An aspartate on the first helix of a BolA family transcriptional regulator from Pseudomonadota puts a negative charge on the site considered here. Histidines and a methionine follow along that helix, and a loop leads on into a β-strand. The binder is a nanobody, numbered sequentially rather than by an antibody scheme.

Target sequence: MSARSDEIHHLLMQAFNPSALQVEDESWKHAGHTGAKESGGGHFVVHITAAKFSGKSRIACHRMVNQTLKDKFGPMIHALSIHTKAL

Starting nanobody: EVQLVESGGGVVQPGGSLRLSCVASRILSEKTYIAWYRQTPGNQRDWLATITRSGRPFYADSVKGRFTVSRDNAKNTVYLQMNSLRPEDTALYYCRDTSSAYWGQGTLVTVSS

Backbone model:
Amino acid sequence: MSARSDEIHHLLMQAFNPSALQVEDESWKHAGHTGAKESGGGHFVVHITAAKFSGKSRIACHRMVNQTLKDKFGPMIHALSIHTKAL
Amino acid sequence: EVQLVESGGGVVQPGGSLRLSCVASRILSEKTYIAWYRQTPGNQRDWLATITRSGRPFYADSVKGRFTVSRDNAKNTVYLQMNSLRPEDTALYYCRDTSSAYWGQGTLVTVSS
Repeated sequence: MSARSDEIHHLLMQAFNPSALQVEDESWKHAGHTGAKESGGGHFVVHITAAKFSGKSRIACHRMVNQTLKDKFGPMIHALSIHTKAL
Repeated sequence: EVQLVESGGGVVQPGGSLRLSCVASRILSEKTYIAWYRQTPGNQRDWLATITRSGRPFYADSVKGRFTVSRDNAKNTVYLQMNSLRPEDTALYYCRDTSSAYWGQGTLVTVSS
């Protein structure tokens, strides 16, 4: 579980050069829930602040984060909560 | 908020090596990622490397193979070993907790013949 958080953190650092990044693995809150058991992937919360979000809508910023992590959905990520800030 | 103090910067010849230190004001949590950045005048701070509390490292492509990040939990210290230094590595180097808005004063590295 922490190894998955580390990989997400790395991908986002590389893609966004963020001034702040927090990745929380919340899979423990969802242990025993049907979605978590069935998917095998985890539940993550991302707080990210980056210059690349300046001038973009919240939906556009979330799409940028999802696109960076797209190949991790399913095997690593079941659910992702995204919180973006511009500089 | 954890304060981190950078040290170990100096003047070095191209091809040389330097080890930077990052000392934390208190013991860091398991969820804390410590990262190194550098900044040249007129540019944003660029991410270089990240290390987890357990010691797992991650690198930006620009420094992979030349820089090594490590930690000594007993000393509450993170290190950046920089090898094969080039003039373009000249910068002010920072370490920080990636979840924090805090930036230290940095430590200056000059690579010059």

Nothing here is measured: structures are predicted, and each outcome is computed from the modelled interface. Every trial modifies the reference, the best design so far. Residues numbered up to 24 below belong to the target, and those from 31 onward to the binder.

Trial 1 changes arginine 56 to leucine and threonine 98 to arginine. Arg56, in CDR2, forms a salt bridge with the target's Asp6. Thr98, in CDR3, hydrogen-bonds to His9, rests against His9 and Met13, and pairs with the strand backbone at Leu21. In this variant, the predicted interaction is greatly weakened. No reliable pose emerges; losing the charge pair or disturbing the strand pairing could each be responsible.

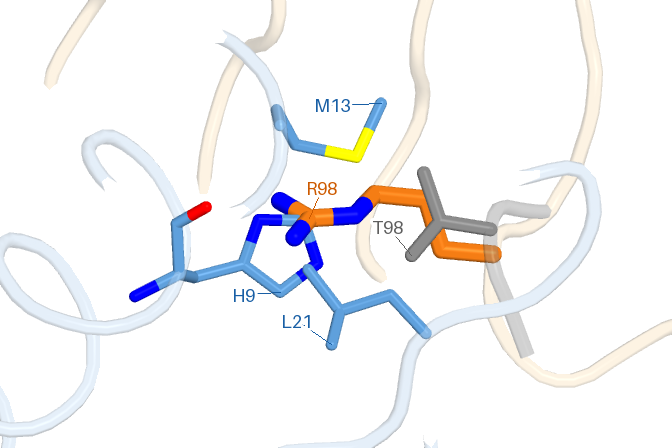
Threonine 98 to arginine near His9, Met13 and Leu21, overlaid on the earlier pose, with the old side chain gray, the new one orange and target residues blue. Throughout, dashed lines are the polar contacts of just the one model drawn; a bond that most other predictions lack is treated as absent in the text.

Trial 2 combines threonine 98 to arginine with arginine 56 to asparagine, a neutral, polar substitute for the partner of Asp6. The variant is predicted to lose much of its affinity, and its placement is uncertain. A polar residue at 56 fares like a hydrophobic one, though the shared Arg98 could mask a difference.

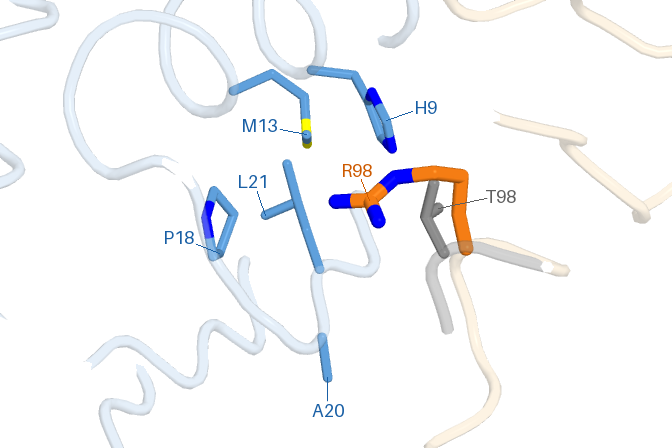
Threonine 98 to arginine, with the target's His9, Met13, Pro18, Ala20 and Leu21.

Trial 3 changes tyrosine 33 to lysine, arginine 96 to tyrosine and threonine 98 to phenylalanine. Tyr33, in CDR1, hydrogen-bonds to Asp6 and lies against Asp6 and His9; Arg96, in CDR3, bonds to the Ser19 backbone. Relative to the reference, the result is a poorer predicted binder. Lys33 makes a salt bridge with Asp6, and Tyr96 keeps the Ser19 bond. Phe98 still covers His9 and Met13 and gains a backbone bond to Gln22, but the hydrogen bonds to His9 and Leu21 disappear, which may outweigh the gains.

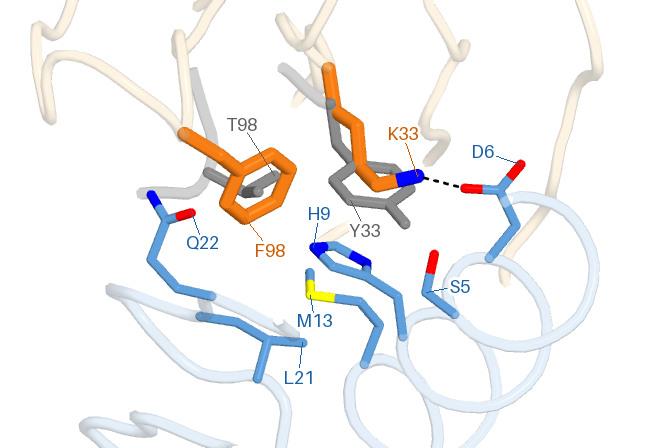
Threonine 98 to phenylalanine and tyrosine 33 to lysine, with the target's Asp6, His9, Met13, Leu21 and Gln22.

Trial 4 changes alanine 35 to lysine, tyrosine 59 to glutamine and threonine 98 to isoleucine. Ala35 grazes Met13, Tyr59 brushes His10 and Gln14, and Thr98 bridges helix and strand. This binder is expected to underperform the reference by a wide margin. It has no dependable pose. Isoleucine keeps threonine's branching without its hydroxyl, and lysine brings charge beside a hydrophobic methionine, so several causes are plausible.

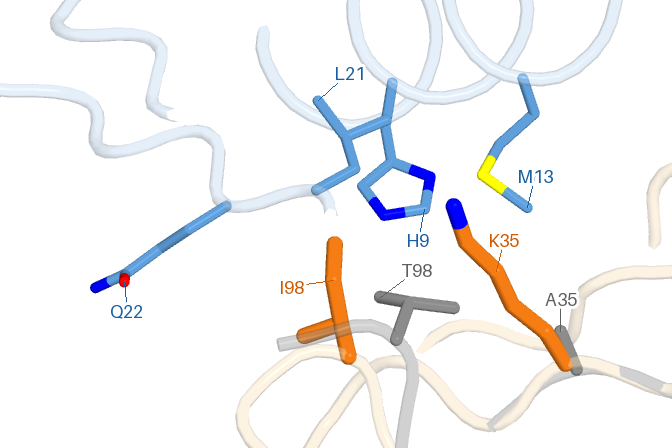
Threonine 98 to isoleucine and alanine 35 to lysine, overlaid on the earlier pose, with the target's His9, Met13, Leu21 and Gln22.

Trial 5 changes threonine 52 to valine and phenylalanine 58 to proline. Both CDR2 residues lean on Asp6, and Phe58 also meets His10. The pair is predicted to be affinity-reducing. Val52 stays against Asp6, while Pro58 reaches only His10. The missing ring probably leaves the helix less well covered, although valine may contribute.

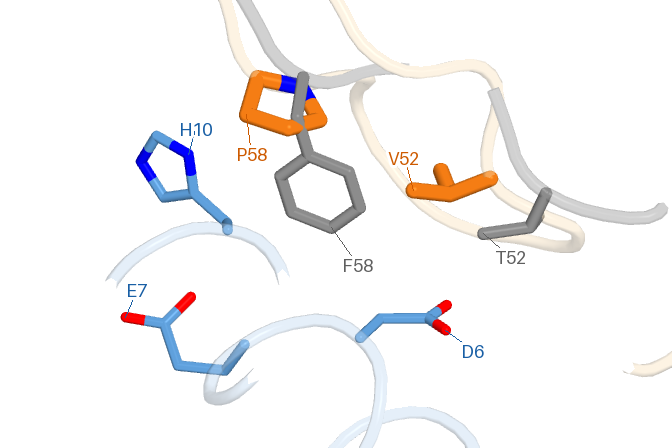
Phenylalanine 58 to proline and threonine 52 to valine, with the target's Asp6, Glu7 and His10.

Trial 6 changes phenylalanine 58 to asparagine and threonine 98 to serine, altering the residues over Asp6 and His10 and over His9 and Met13. The modelled interface is plausibly far less stable, with no well-defined pose. Serine retains a hydroxyl, but both replacements remove nonpolar surface that may help seat the helix.

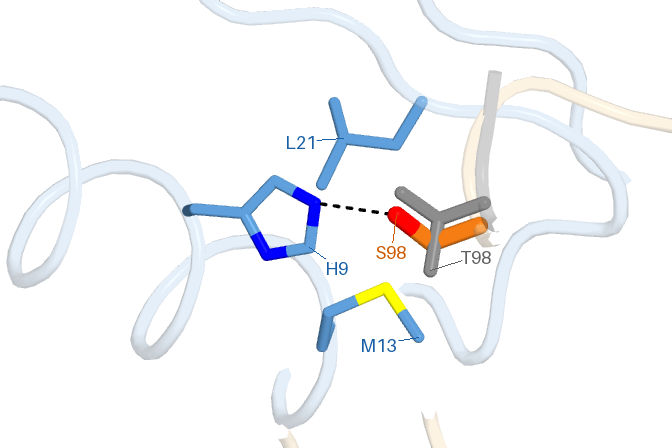
Threonine 98 to serine, with the target's His9, Met13 and Leu21.

Trial 7 changes tyrosine 33 to lysine and threonine 98 to phenylalanine, the hydrogen-bond partners of Asp6 and His9, while keeping Arg96. The computed interaction is weakened. Lys33 again pairs with Asp6, and Phe98 again lacks the bonds to His9 and Leu21. Tyr96 is therefore not needed to explain the decline in trial 3.

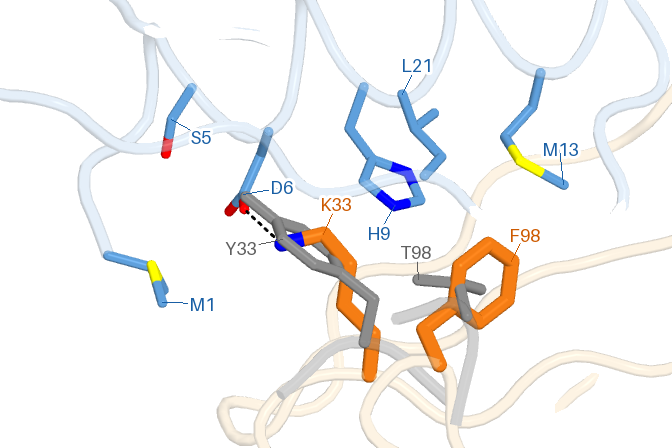
Threonine 98 to phenylalanine and tyrosine 33 to lysine, with the target's Asp6, His9, Met13 and Leu21.

Trial 8 changes threonine 52 to tryptophan and phenylalanine 58 to arginine, both in contact with Asp6. The variant is expected to lose affinity sharply, and the prediction cannot settle its position. Arginine could complement the nearby acidic residues, but it gives up the phenyl ring, and tryptophan may be too large for threonine's space.

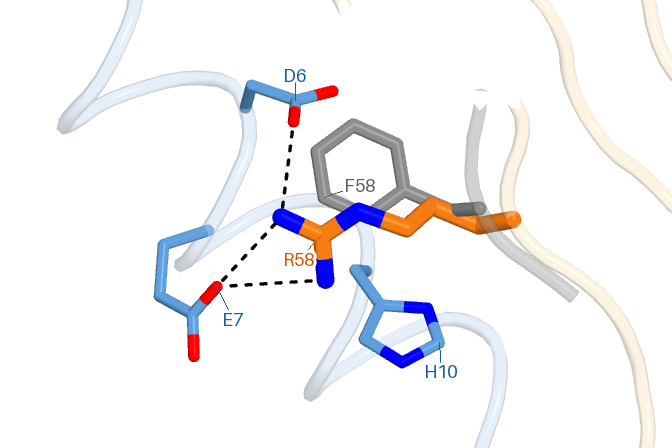
Phenylalanine 58 to arginine, with the target's Asp6, Glu7 and His10.

Trial 9 changes tyrosine 33 to aspartate and threonine 52 to asparagine. The old residues both touch Asp6, and Tyr33 also touches His9. Together the replacements make a much poorer predicted binder than the reference. No trustworthy pose is available, but repulsion between Asp33 and the target's Asp6 is a likely factor.

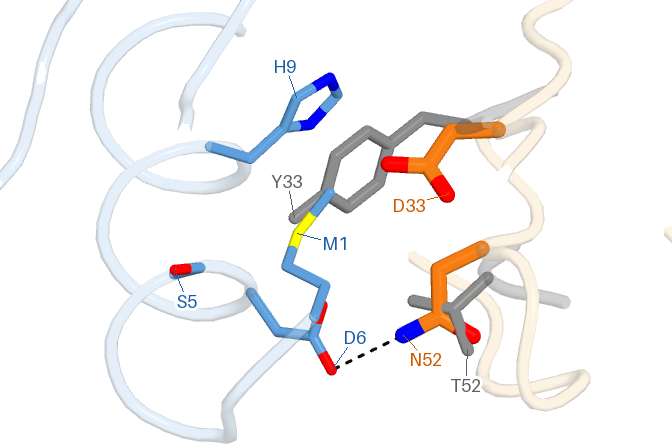
Tyrosine 33 to aspartate and threonine 52 to asparagine, with the target's Met1, Ser5, Asp6 and His9.

Trial 10 changes tyrosine 33 to arginine and alanine 101 to isoleucine. Tyr33 faces Asp6 and His9, whereas Ala101 in CDR3 has no persistent contact. This binder is predicted to outbind the reference, and it becomes the new reference. Arg33 forms a salt bridge with Asp6, lies along Met1 and His9, and hydrogen-bonds to Ser5 and the Val23 backbone. Its long chain and guanidinium group thus link helix and strand. Ile101 only skims Ala20, so arginine is the likelier contributor, though it is not tested alone.

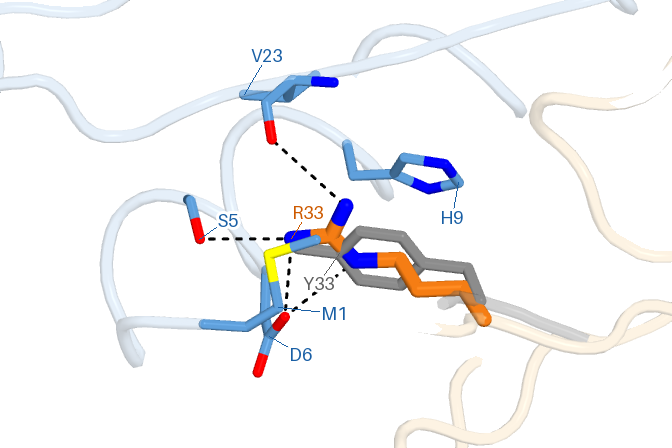
Tyrosine 33 to arginine, with the target's Met1, Ser5, Asp6, His9 and Val23.

Trial 11 changes arginine 33 to glutamate and arginine 56 to leucine. Arg33 holds the network around Asp6, while Arg56 now just brushes Ala3. The computed effect is strongly affinity-reducing, and the pose is unresolved. As in trial 9, an acid at 33 probably repels Asp6.

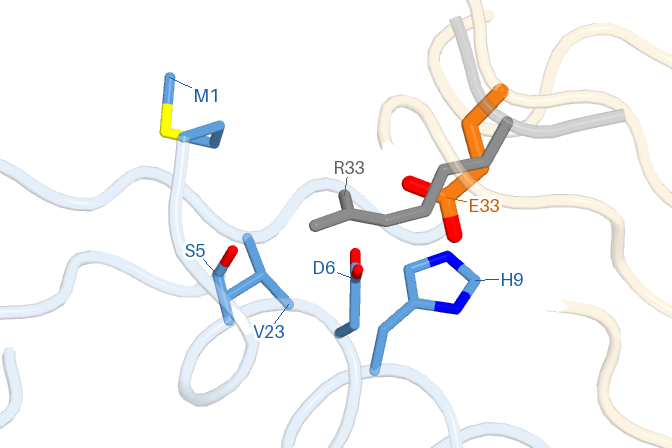
Arginine 33 to glutamate, with the target's Met1, Ser5, Asp6, His9 and Val23.

Trial 12 changes threonine 32 to valine in CDR1 and proline 57 to serine in CDR2. Neither old residue consistently touches the target. The predicted interface is plausibly more stable, and both replacements enter the reference. The new side chains make no lasting contact either, so contacts do not explain the gain; an effect on loop shape is possible.

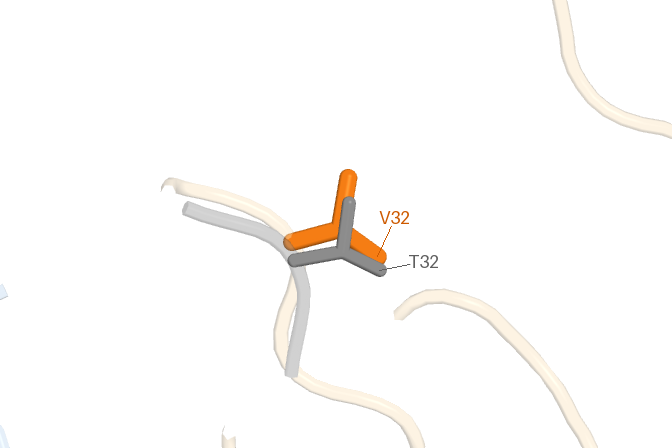
Threonine 32 to valine, with no target residue near enough to be drawn.

Trial 13 changes arginine 33 to serine, tyrosine 59 to phenylalanine and threonine 98 to isoleucine. Arg33 engages Asp6 and its neighbors, Tyr59 lightly meets His10 and Gln14, and Thr98 bonds to His9 and Leu21. The predicted interaction is severely weakened, leaving no credible pose. Removing the charge at 33 and the hydroxyl at 98 probably loosens both links between helix and strand.

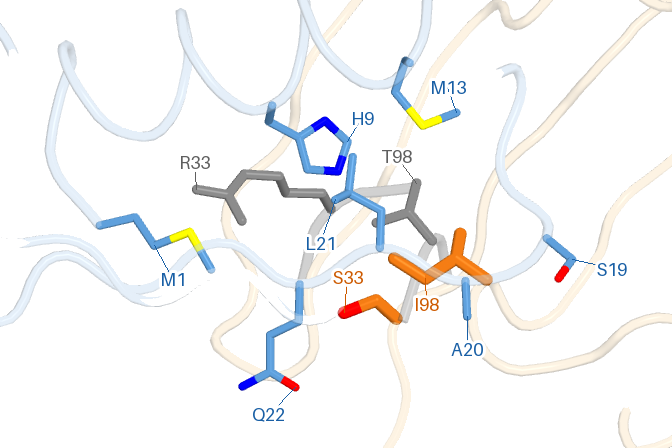
Threonine 98 to isoleucine and arginine 33 to serine, with the target's Met1, His9, Met13, Leu21 and Gln22.

Trial 14 changes arginine 96 to threonine and serine 100 to tyrosine in CDR3. Arg96 bonds to the Ser19 backbone, and Ser100 grazes Ser19 and Ala20. The variant is predicted to suffer a large loss of affinity. Tyr100 spreads across Ser19, Ala20 and Leu21, but Thr96 no longer reaches the target. The bonds from Thr98 to His9 and from Arg33 to Val23 also vanish, suggesting that added packing comes with a shift that costs more than it returns.

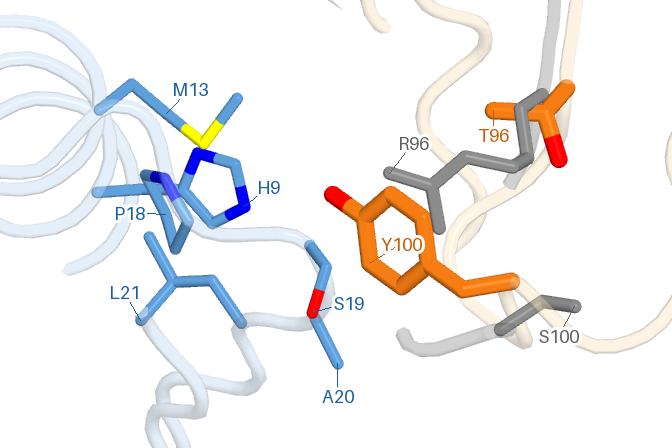
Serine 100 to tyrosine and arginine 96 to threonine, with the target's Pro18, Ser19, Ala20 and Leu21.

Trial 15 changes lysine 31 to tyrosine and threonine 52 to leucine. Lys31, in CDR1, rests on Met1, and Thr52 on Asp6. Relative to the reference, this makes a far poorer predicted binder. Tyr31 loses Met1, while Leu52 still touches Asp6. Arg56 finds a salt bridge with Glu7, but Arg33 lets go of Ser5 and Val23. The larger side chains may displace the start of the target's helix.

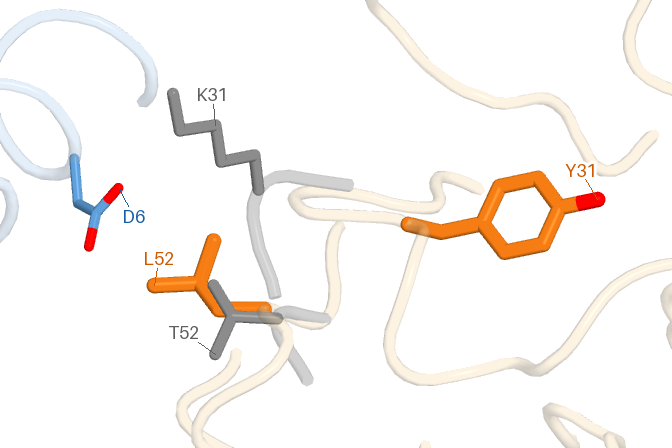
Lysine 31 to tyrosine and threonine 52 to leucine near the target's Asp6, with the old binder overlaid on the new pose.

Trial 16 changes valine 32 to alanine, threonine 50 to phenylalanine and arginine 53 to tyrosine. Thr50, in CDR2, only skims His9 and Met13, and the other two have no regular contact. This binder is expected to outbind the reference, and all three replacements are kept. Phe50 settles against His9, His10 and Met13, Tyr59 gains a backbone bond to His10, and Thr98 regains its packing on Met13. Ala32 and Tyr53 stay clear of the target. An aromatic ring filling space over the helix is the likeliest explanation, although its share is not isolated.

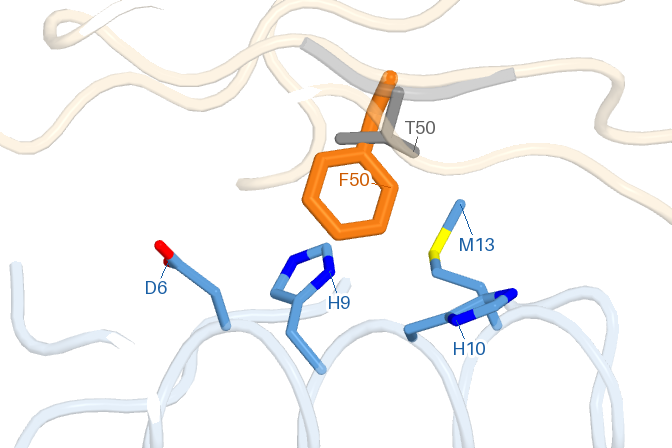
Threonine 50 to phenylalanine, with the target's Asp6, His9, His10 and Met13.

Trial 17 changes lysine 31 to serine and threonine 52 to serine, at the contacts with Met1 and Asp6 respectively. The computed effect is roughly affinity-neutral, and the reference stays. Ser31 hardly reaches Met1, while Ser52 hydrogen-bonds to Asp6. The two effects may cancel, or both may be small.

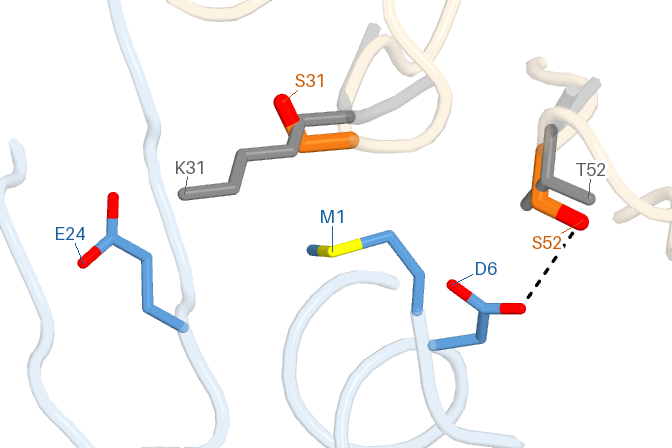
Lysine 31 to serine and threonine 52 to serine, with the target's Met1, Asp6 and Glu24.

The best design is that of trial 16, with a confidently modelled interface and far better predicted binding than the start. It carries Ala32, Arg33, Phe50, Tyr53, Ser57 and Ile101.

Final nanobody: EVQLVESGGGVVQPGGSLRLSCVASRILSEKARIAWYRQTPGNQRDWLAFITYSGRSFYADSVKGRFTVSRDNAKNTVYLQMNSLRPEDTALYYCRDTSSIYWGQGTLVTVSS

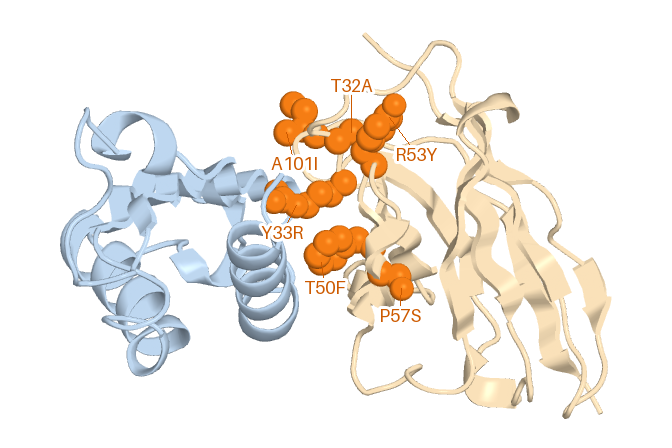
The final complex, with the target pale blue, the binder pale orange and side chains that differ from the start as orange spheres.

Around the target's Asp6, the predictions favor positive charge: arginine at binder position 33, which also reaches Ser5 and Val23, supported by Arg56, whose salt bridge is present in the final model. Position 52 appears to need a small hydroxyl side chain, threonine or serine. Over the helix face of His9, His10 and Met13, they favor aromatic cover from Phe50 and Phe58, alongside the framework's Tyr37 and Trp47. At the strand, they favor Thr98, which bonds to both His9 and Leu21, and a residue at 96 long enough to reach the Ser19 backbone.

The predictions disfavor an acid at 33, bulk at 52, loss of the ring at 58 and every tested departure from Thr98. Since all these replacements come in combinations, the advice rests on recurring patterns rather than isolated effects.